Designing a minibinder for ornithine aminomutase subunit alpha

The surface this binder covers is mostly helical, a long stretch of aliphatic and aromatic side chains with charged residues at its margins. It belongs to ornithine aminomutase subunit alpha from Clostridiaceae, and the binder is a three-helix protein of 76 residues. Nothing here is measured experimentally: the structures and binding effects are all computational predictions.

Target sequence: MKREDDFEKRREHLKSLTSEQLYERFWMLTQQVVKPMVDLAYSHTSPAIERSVVLRMGFSSLQAQPLIDYGTKWDLLGKGIGNVILTYAKLKDMNYLKAGDELSKGIGWEIVSLNLKGSDS

Starting binder: NNMSLSELFKKELKKKLVETLKDLKEILEESTDEETRKKMERQIKVLEEIIEAGDQGDDEKLKALIYKALAQVMEQ

Here is the predicted structure of the unmutated complex.
Amino acid sequence: MKREDDFEKRREHLKSLTSEQLYERFWMLTQQVVKPMVDLAYSHTSPAIERSVVLRMGFSSLQAQPLIDYGTKWDLLGKGIGNVILTYAKLKDMNYLKAGDELSKGIGWEIVSLNLKGSDS
Amino acid sequence: NNMSLSELFKKELKKKLVETLKDLKEILEESTDEETRKKMERQIKVLEEIIEAGDQGDDEKLKALIYKALAQVMEQ
């Protein structure tokens, strides 16, 4: 539990920031802490782990199975199916739930494969 | 391959995440825009869940939450 006096001392510094500066600082700090966690997560995968990841990202069991199957077929399981979904979402400028739905239907794997396997070189 | 994702997370990344969360919560307290605050609250919640999953040794949950945190960063 934060003490009242510690909270007010830190708030005095932040009160000098504009709304834009607060927004930028929040997301900069978030990105800095998330990046190394993502790097660590890439090295830890299996079909069971990836299925769990997909379900916990908000996809249904009916979507998860073809996502794992296509990921295996395209030799992308090792890159992480969550990473595949997010990469496709970025490439097509779409919400990641829509991206995962398309991928679960077999759409978009060539583009994502080229992007992810090309970036390894 | 001797250490799990949760073990490596706790050893190498958890301390920085806890420290960063303190800073993020202070920024949230000073932010007034409701839409911005909602996005910050969602991110803070996911980051807190990451700590919990790492402490529980739940590698599958931990990995999923890390990707969820990344997805929310990408939406900004």
């Amino acid at each position: 539990m934060k003490r009242e006096d510690d909270f007010e001392k830190r708030r005095e510094h932040l009160k000098s920031l504009t709304s834009e500066q607060l927004y930028e600082r929040f997301w900069m700090l978030t990105q800095q802490v998330v990046k190394p966690m993502v790097d660590l997560a890439y090295s830890h995968t299996s079909p069971a782990i990836e299925r769990s990841v997909v379900l916990r990202m908000g996809f249904s069991s009916l979507q998860a199975q073809p996502l794992i199957d296509y990921g295996t077929k395209w030799d992308l399981l090792g890159k992480g199916i969550g990473n595949v979904i997010l990469t496709y979402a970025k490439l097509k400028d779409m919400n990641y739930l829509k991206a995962g739905d398309e991928l679960s239907k077999g759409i978009g794997w060539e583009i994502v494969s080229l992007n992810l396997k090309g970036s390894d070189s | 391959n001797n250490m799990s994702l949760s073990e490596l997370f706790k050893k190498e990344l958890k301390k920085k995440l806890v420290e960063t969360l303190k800073d993020l919560k202070e920024i949230l307290e000073e932010s007034t825009d409701e839409e911005t605050r909602k996005k910050m609250e969602r991110q803070i919640k996911v980051l807190e869940e990451i700590i919990e999953a790492g402490d529980q040794g739940d590698d599958e949950k931990l990995k999923a939450l890390i990707y969820k945190a990344l997805a929310q960063v990408m939406e900004q």

Each candidate mutates the binder and is compared with the running best, initially the starting design.

1. For binding to the target, Leu13→Glu is predicted to be neutral. Both side chains lie against the target's Pro36, Met37 and Leu40 from helix 1. Glutamate's methylenes may cover enough of this nonpolar patch to stand in for leucine. The starting design remains the running best.

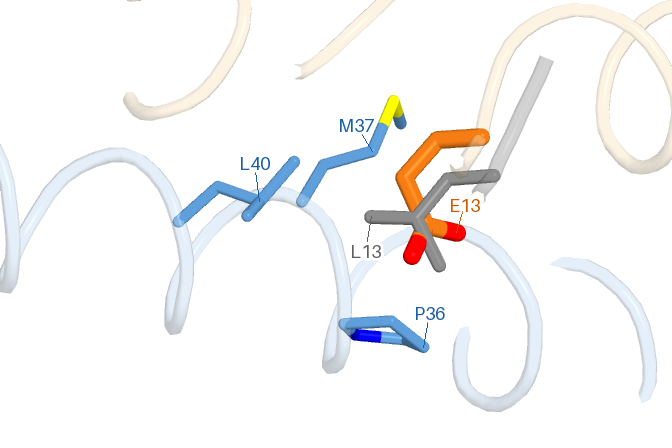
Leu13→Glu beside target Pro36, Met37 and Leu40, with the old side chain gray, the new one orange and the target's residues blue. The close-ups each come from a single predicted structure, whose polar contacts are dashed; the text goes by what most predictions agree on, which may be fewer bonds.

2. In the models, Ser4→Thr, Leu24→Asn and Gln76→Asn together appear to be neutral. Position 4, in the opening loop, only grazes target His44 either way. In helix 1, Asn24 keeps target Phe26 but trades contact with Leu29 for a hydrogen bond to Thr30, possibly an even exchange. The terminal Asn76 preserves glutamine's contacts with target Tyr23 and Trp27. None is carried forward.

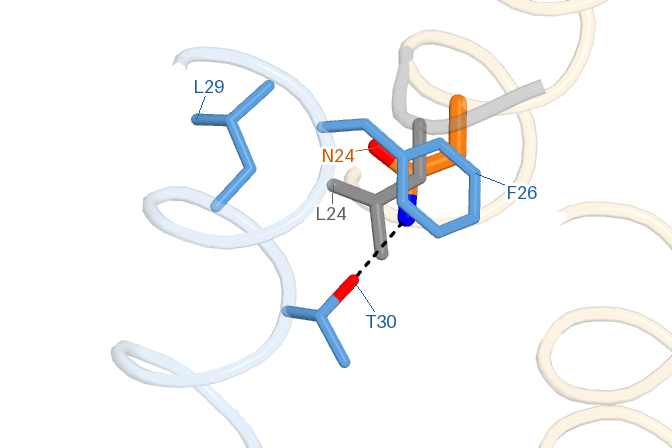
Leu24→Asn with target Phe26, Leu29 and Thr30.

3. The Lys63→Arg change seems to do nothing for predicted binding. From helix 3, lysine hydrogen-bonds to target Thr45 and the backbone of Ala41 and His44, and forms a salt bridge with Glu50. Arginine retains the backbone bonds and touches Ile49, but loses the Thr45 and Glu50 links, which suggests those are replaceable. Lysine stays.

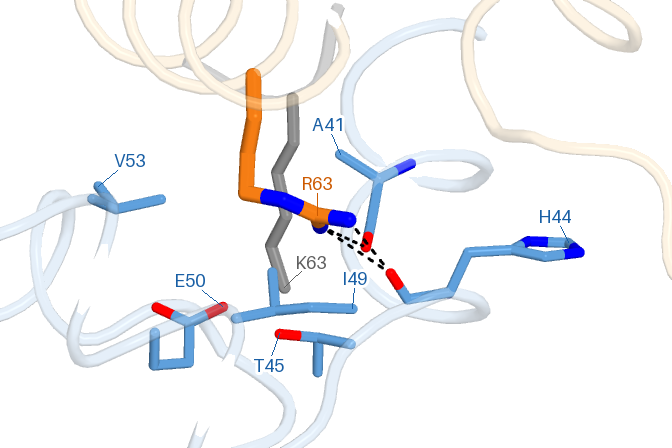
Lys63→Arg among target Ala41, His44, Thr45, Ile49, Glu50 and Val53.

4. Leu13→Ile, Lys16→Glu and Gln76→Asp, taken together, seem binding-neutral in the prediction. Ile13 holds target Pro36 and Met37 but misses Leu40. Position 16, also in helix 1, hardly reaches target Val33 with either charge. Asp76 stays against target Trp27 but gives up the hydrogen bond to Tyr23. These losses look affordable, and the running best is unchanged.

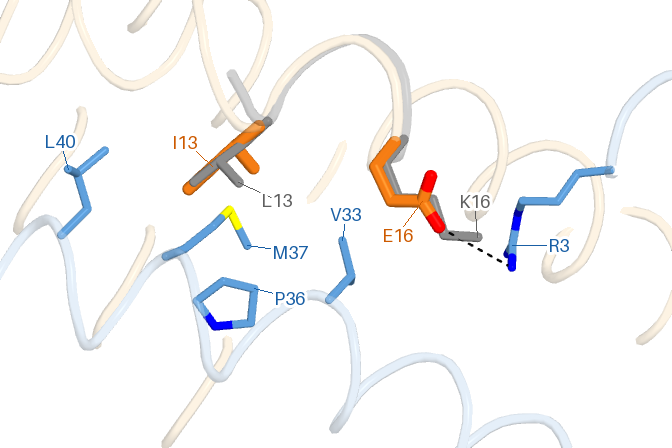
Leu13→Ile and Lys16→Glu near target Val33, Pro36, Met37 and Leu40.

5. Leu70→Met is computed to be neutral for binding. Leucine in helix 3 nestles against target Val34, Val38 and Leu86, and methionine does the same while also reaching Lys35. Either hydrophobic side chain apparently suits this aliphatic patch, so Leu70 stays for now.

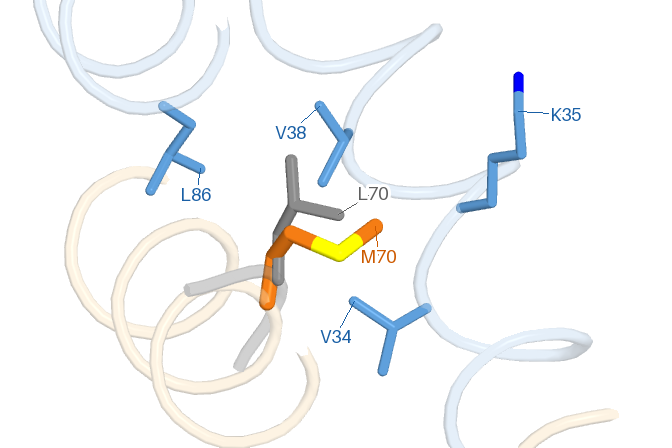
Leu70→Met with target Val34, Lys35, Val38 and Leu86.

6. As modelled, Leu8→Glu appears to leave binding unchanged. In helix 1, glutamate keeps leucine's contact with target Leu40 and adds a hydrogen bond to His44. That bond may merely repay the cost of taking a carboxylate partly out of water. The mutation is not kept.

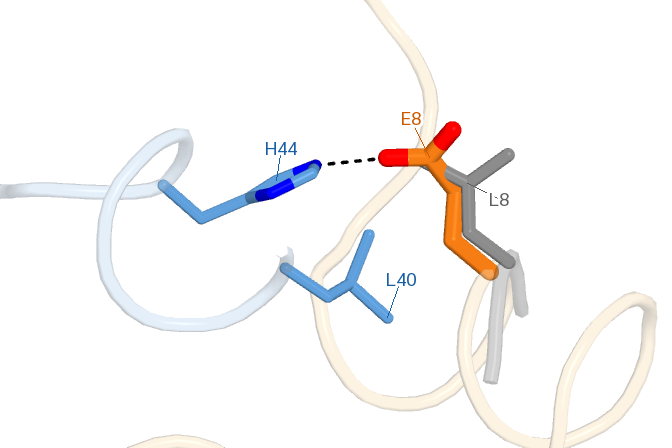
Leu8→Glu beside target Leu40 and His44.

7. The Lys68→Ile change seems to help predicted binding. Lysine at this helix 3 position has no lasting contact with the target, whereas isoleucine rests against its Met57. The likely gain is new hydrophobic contact from a previously idle position. This candidate becomes the running best.

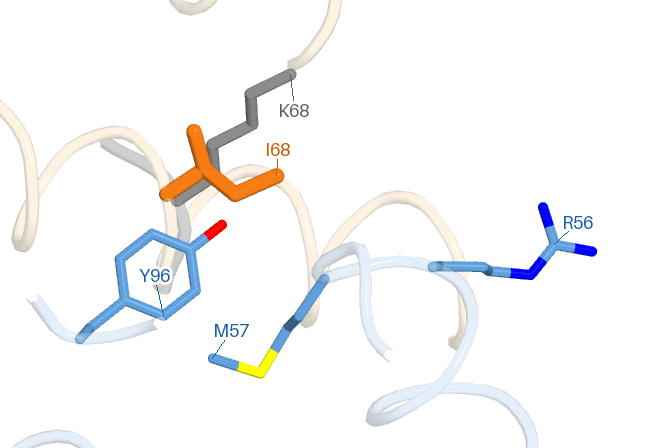
Lys68→Ile near target Arg56, Met57 and Tyr96.

8. Next is Tyr67→Ser, which seems to hurt binding in the model. The tyrosine extends from helix 3 into a pocket formed by target Ala41, Tyr42, Val53, Met57, Gly82 and Leu86. Serine keeps none of these contacts, presumably leaving a largely nonpolar hollow unfilled. Tyr67 is retained.

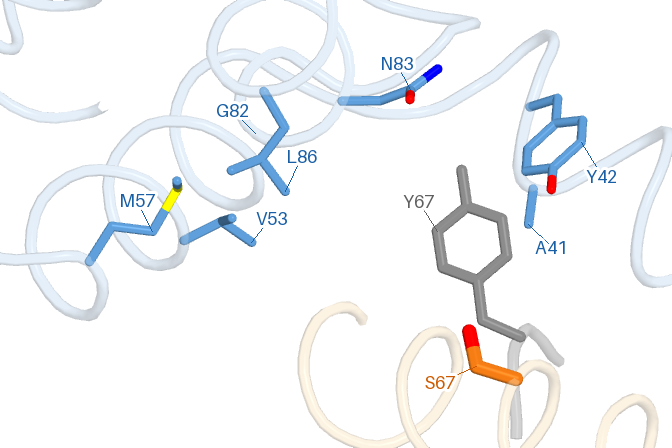
Tyr67→Ser among target Ala41, Tyr42, Val53, Met57, Gly82 and Leu86.

9. For binding to the target, Ile27→Arg, Glu60→Phe and Ala64→Met together are predicted to be strongly detrimental. Ile27 in helix 1 touches target Leu14, Leu22, Arg25 and Phe26. Arginine keeps only Phe26 and brings its positive charge close to Arg25, while nearby binder salt bridges to target Arg10 and Arg11 disappear. In helix 3, Phe60 still meets target Ile49 and Ser52 but cannot make glutamate's hydrogen bond to the serine, and Met64 touches target Arg56 as alanine does. Charge repulsion is a plausible cause, though no mutation is isolated. All are discarded.

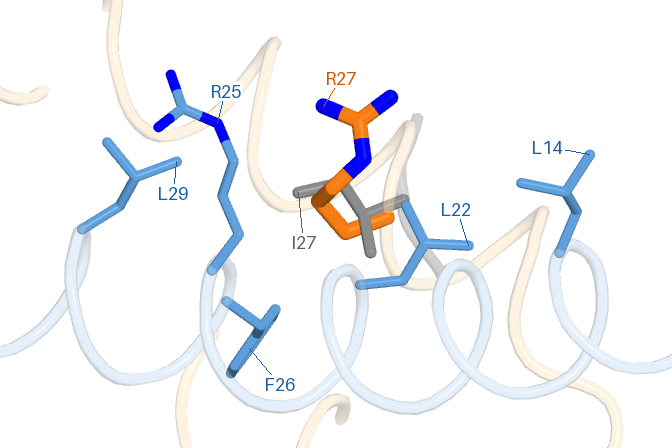
Ile27→Arg with target Leu14, Leu22, Arg25, Phe26 and Leu29.

10. By the calculations, Met74→Ile appears to compromise binding. Near the end of helix 3, methionine touches target Ala89 and Lys90, while isoleucine reaches only Lys90. The shorter, β-branched side chain probably cannot follow this surface as well. Met74 stays.

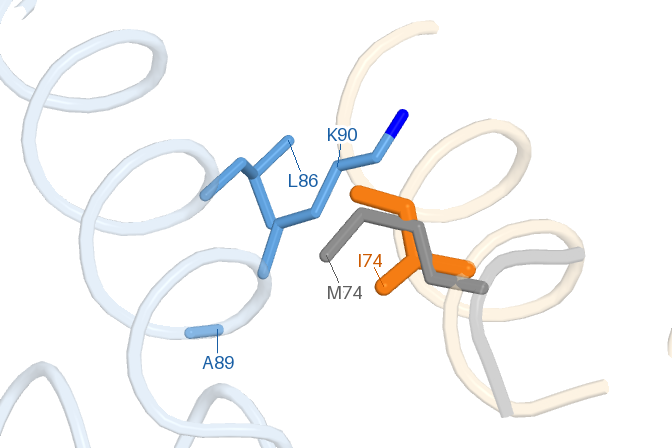
Met74→Ile near target Leu86, Ala89 and Lys90.

11. The Thr36→His change seems to improve predicted binding. Threonine in helix 2 only brushes target Tyr23, but histidine lies against both Tyr23 and Glu20, and the binder's Met40 now meets that tyrosine too. The larger, polar ring plausibly bridges a gap beside these aromatic and acidic neighbors. His36 joins Ile68 in the running best.

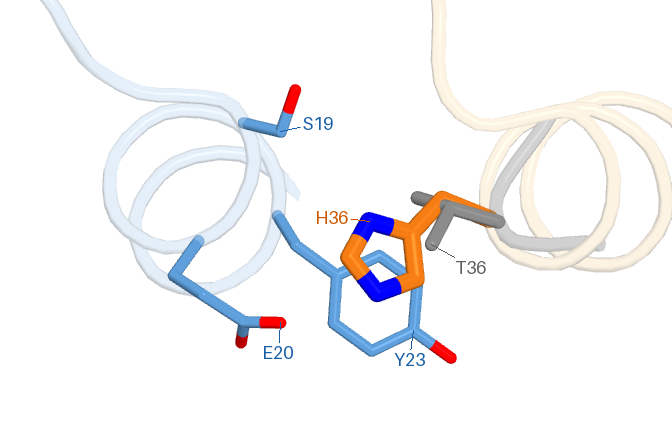
Thr36→His with target Ser19, Glu20 and Tyr23.

12. Met74→Ile, now on the His36 background, seems to hurt computed binding. Here methionine spans target Leu86, Ala89 and Lys90, and isoleucine manages only a glancing touch on Leu86. The repeated result supports the idea that reach and shape matter here beyond hydrophobicity. The running best keeps methionine.

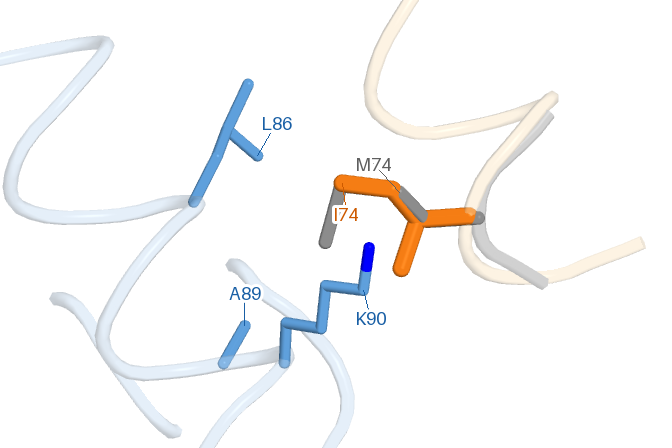
Met74→Ile on the His36 background, with target Leu86, Ala89 and Lys90.

13. For binding, the combination of Glu60→Pro, Leu70→Met and Gln76→Asn is predicted to be beneficial. Pro60 keeps contact with target Ile49 and Ser52 but loses glutamate's hydrogen bond to Ser52 and salt bridge to Arg56. The binder's Asp58 picks up Arg56 instead, and its Ala64 and Ala69 gain target Met57 and Val34, respectively. Met70 and Asn76 keep their predecessors' partners. Proline often suits the first turn of a helix and may settle the start of helix 3, but it is not tested alone. All three enter the running best.

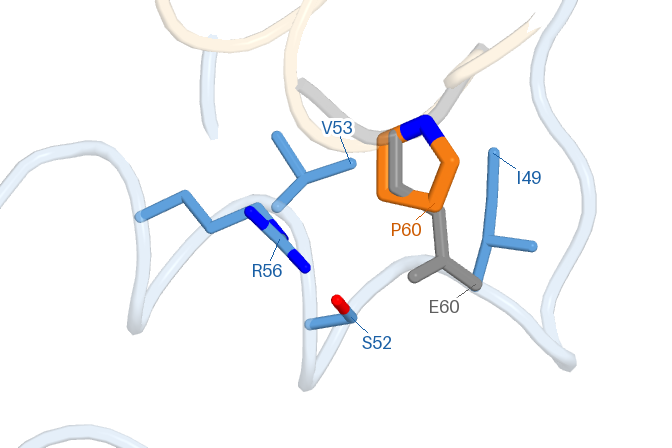
Glu60→Pro beside target Ile49, Ser52, Val53 and Arg56.

14. In the prediction, Gln72→Glu appears to be neutral. Both residues lean on target Trp27 from helix 3. They are nearly the same shape, and the added charge finds no partner, which may be why little changes. Gln72 remains.

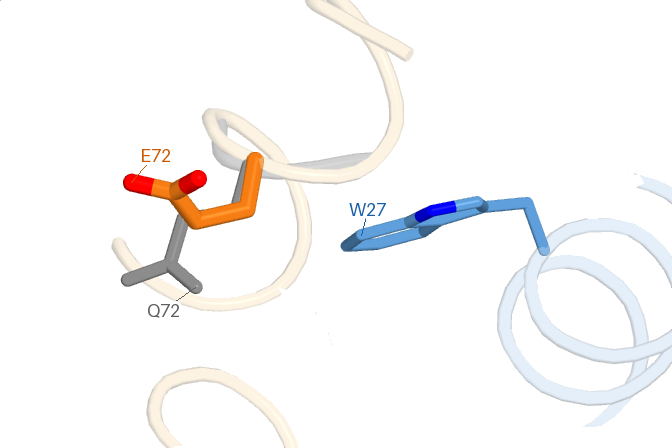
Gln72→Glu against target Trp27.

15. The Ser31→Ile change seems to do nothing for modelled binding. In the loop after helix 1, serine scarcely meets target Leu22, while isoleucine contacts both Leu22 and Ser19. Elsewhere, contacts shift slightly, with the binder's Lys39 losing target Tyr23. Extra hydrophobic contact at this edge apparently brings no net gain, and serine stays.

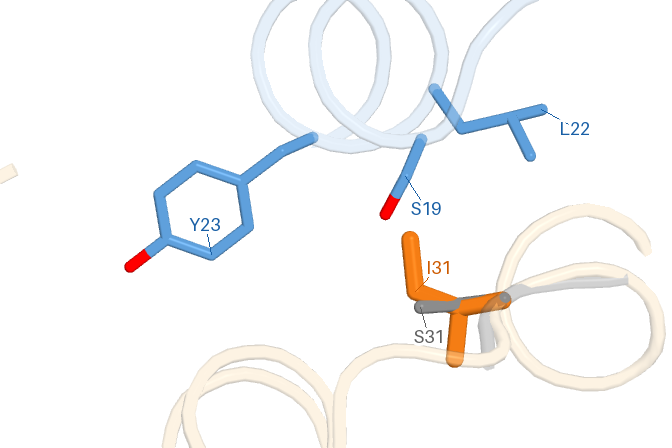
Ser31→Ile near target Ser19, Leu22 and Tyr23.

16. Asn76→Gln, restoring the original terminal residue, seems binding-neutral by computation. Either amide hydrogen-bonds to target Tyr23 and rests against Trp27. This suggests that Asn76 contributes little to the gain in candidate 13, although the running best keeps it.

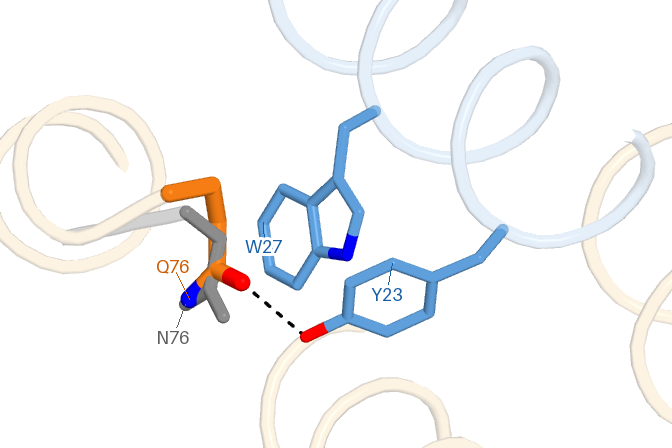
Asn76→Gln with target Tyr23 and Trp27.

17. For binding to the target, Leu5→His, Lys39→Trp and Tyr67→Asn together are computed to be strongly detrimental. His5 in helix 1 retains target Leu40 and His44 and adds a hydrogen bond to the Ser43 backbone. In helix 2, Trp39 extends lysine's contact with target Tyr23 to Phe26 and Trp27, but the binder's Gln43 loses Trp27 and Thr30. Asn67 hydrogen-bonds to target Tyr42 and keeps Met57 and Gly82, yet gives up Ala41, Val53 and Leu86. Given the serine result, an underfilled pocket is a likely contributor, though the other mutations may share the blame. None is kept.

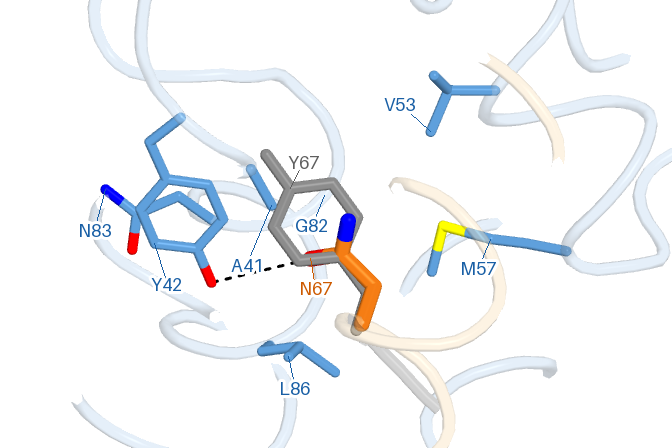
Tyr67→Asn among target Ala41, Tyr42, Val53, Met57, Gly82 and Leu86.

18. As predicted by the models, Ile27→Ala appears to be neutral. Alanine only skims target Leu14, Leu22 and Phe26 and no longer reaches Arg25, so the contacts do not explain this tolerance. If Arg27 contributes to the drop in candidate 9, its charge or bulk is a likelier reason than the absence of isoleucine. Ile27 stays.

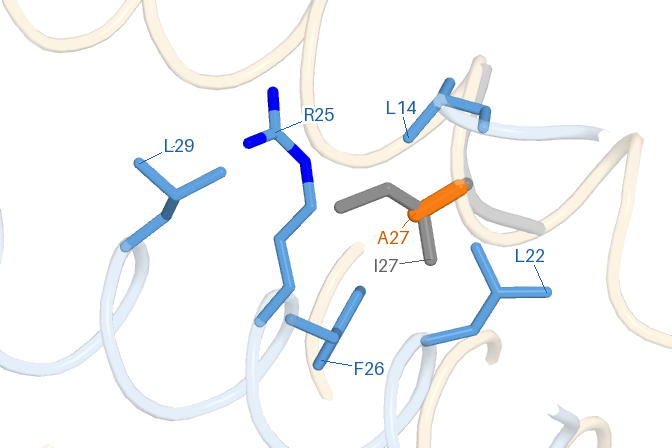
Ile27→Ala with target Leu14, Leu22, Arg25, Phe26 and Leu29.

The overall best is candidate 13, which carries Thr36→His, Glu60→Pro, Lys68→Ile, Leu70→Met and Gln76→Asn. It is predicted to bind far better than the starting design, with a confidently modelled interface.

Final binder: NNMSLSELFKKELKKKLVETLKDLKEILEESTDEEHRKKMERQIKVLEEIIEAGDQGDDPKLKALIYIAMAQVMEN

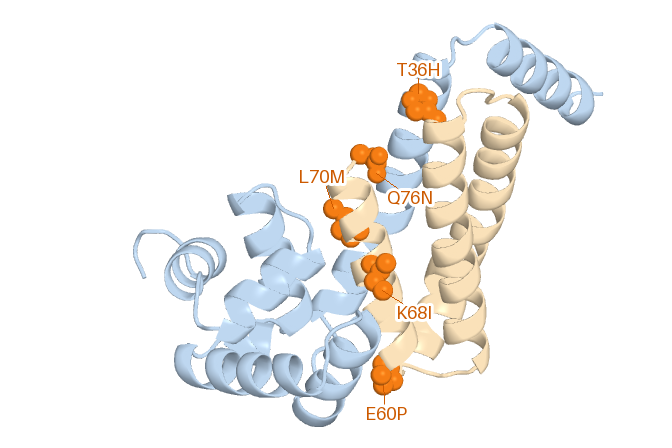
The final complex, with the target pale blue, the binder pale orange and the side chains that differ from the start as orange spheres.

The predictions favor a binder anchored through helix 3. They point to a large aromatic residue like Tyr67 for the pocket bounded by the target's Tyr42, Val53, Met57 and Leu86, a long, flexible Met74 for the target's Ala89 and Lys90, and a hydrophobic Ile68 against its Met57. Binder position 70 accepts leucine or methionine. On helix 2, they favor His36 against the target's Glu20 and Tyr23. Pro60 belongs to the best combination, but its own contribution is unproven.

Helix 1 covers a long hydrophobic strip yet looks more forgiving, accepting glutamate at binder position 8 or 13 and alanine at 27. Lysine or arginine serves at 63, and either amide at 76. The predictions argue against a small polar residue at 67 and β-branched isoleucine at 74. More tentatively, they suggest keeping positive charge at binder position 27 away from the target's Arg25.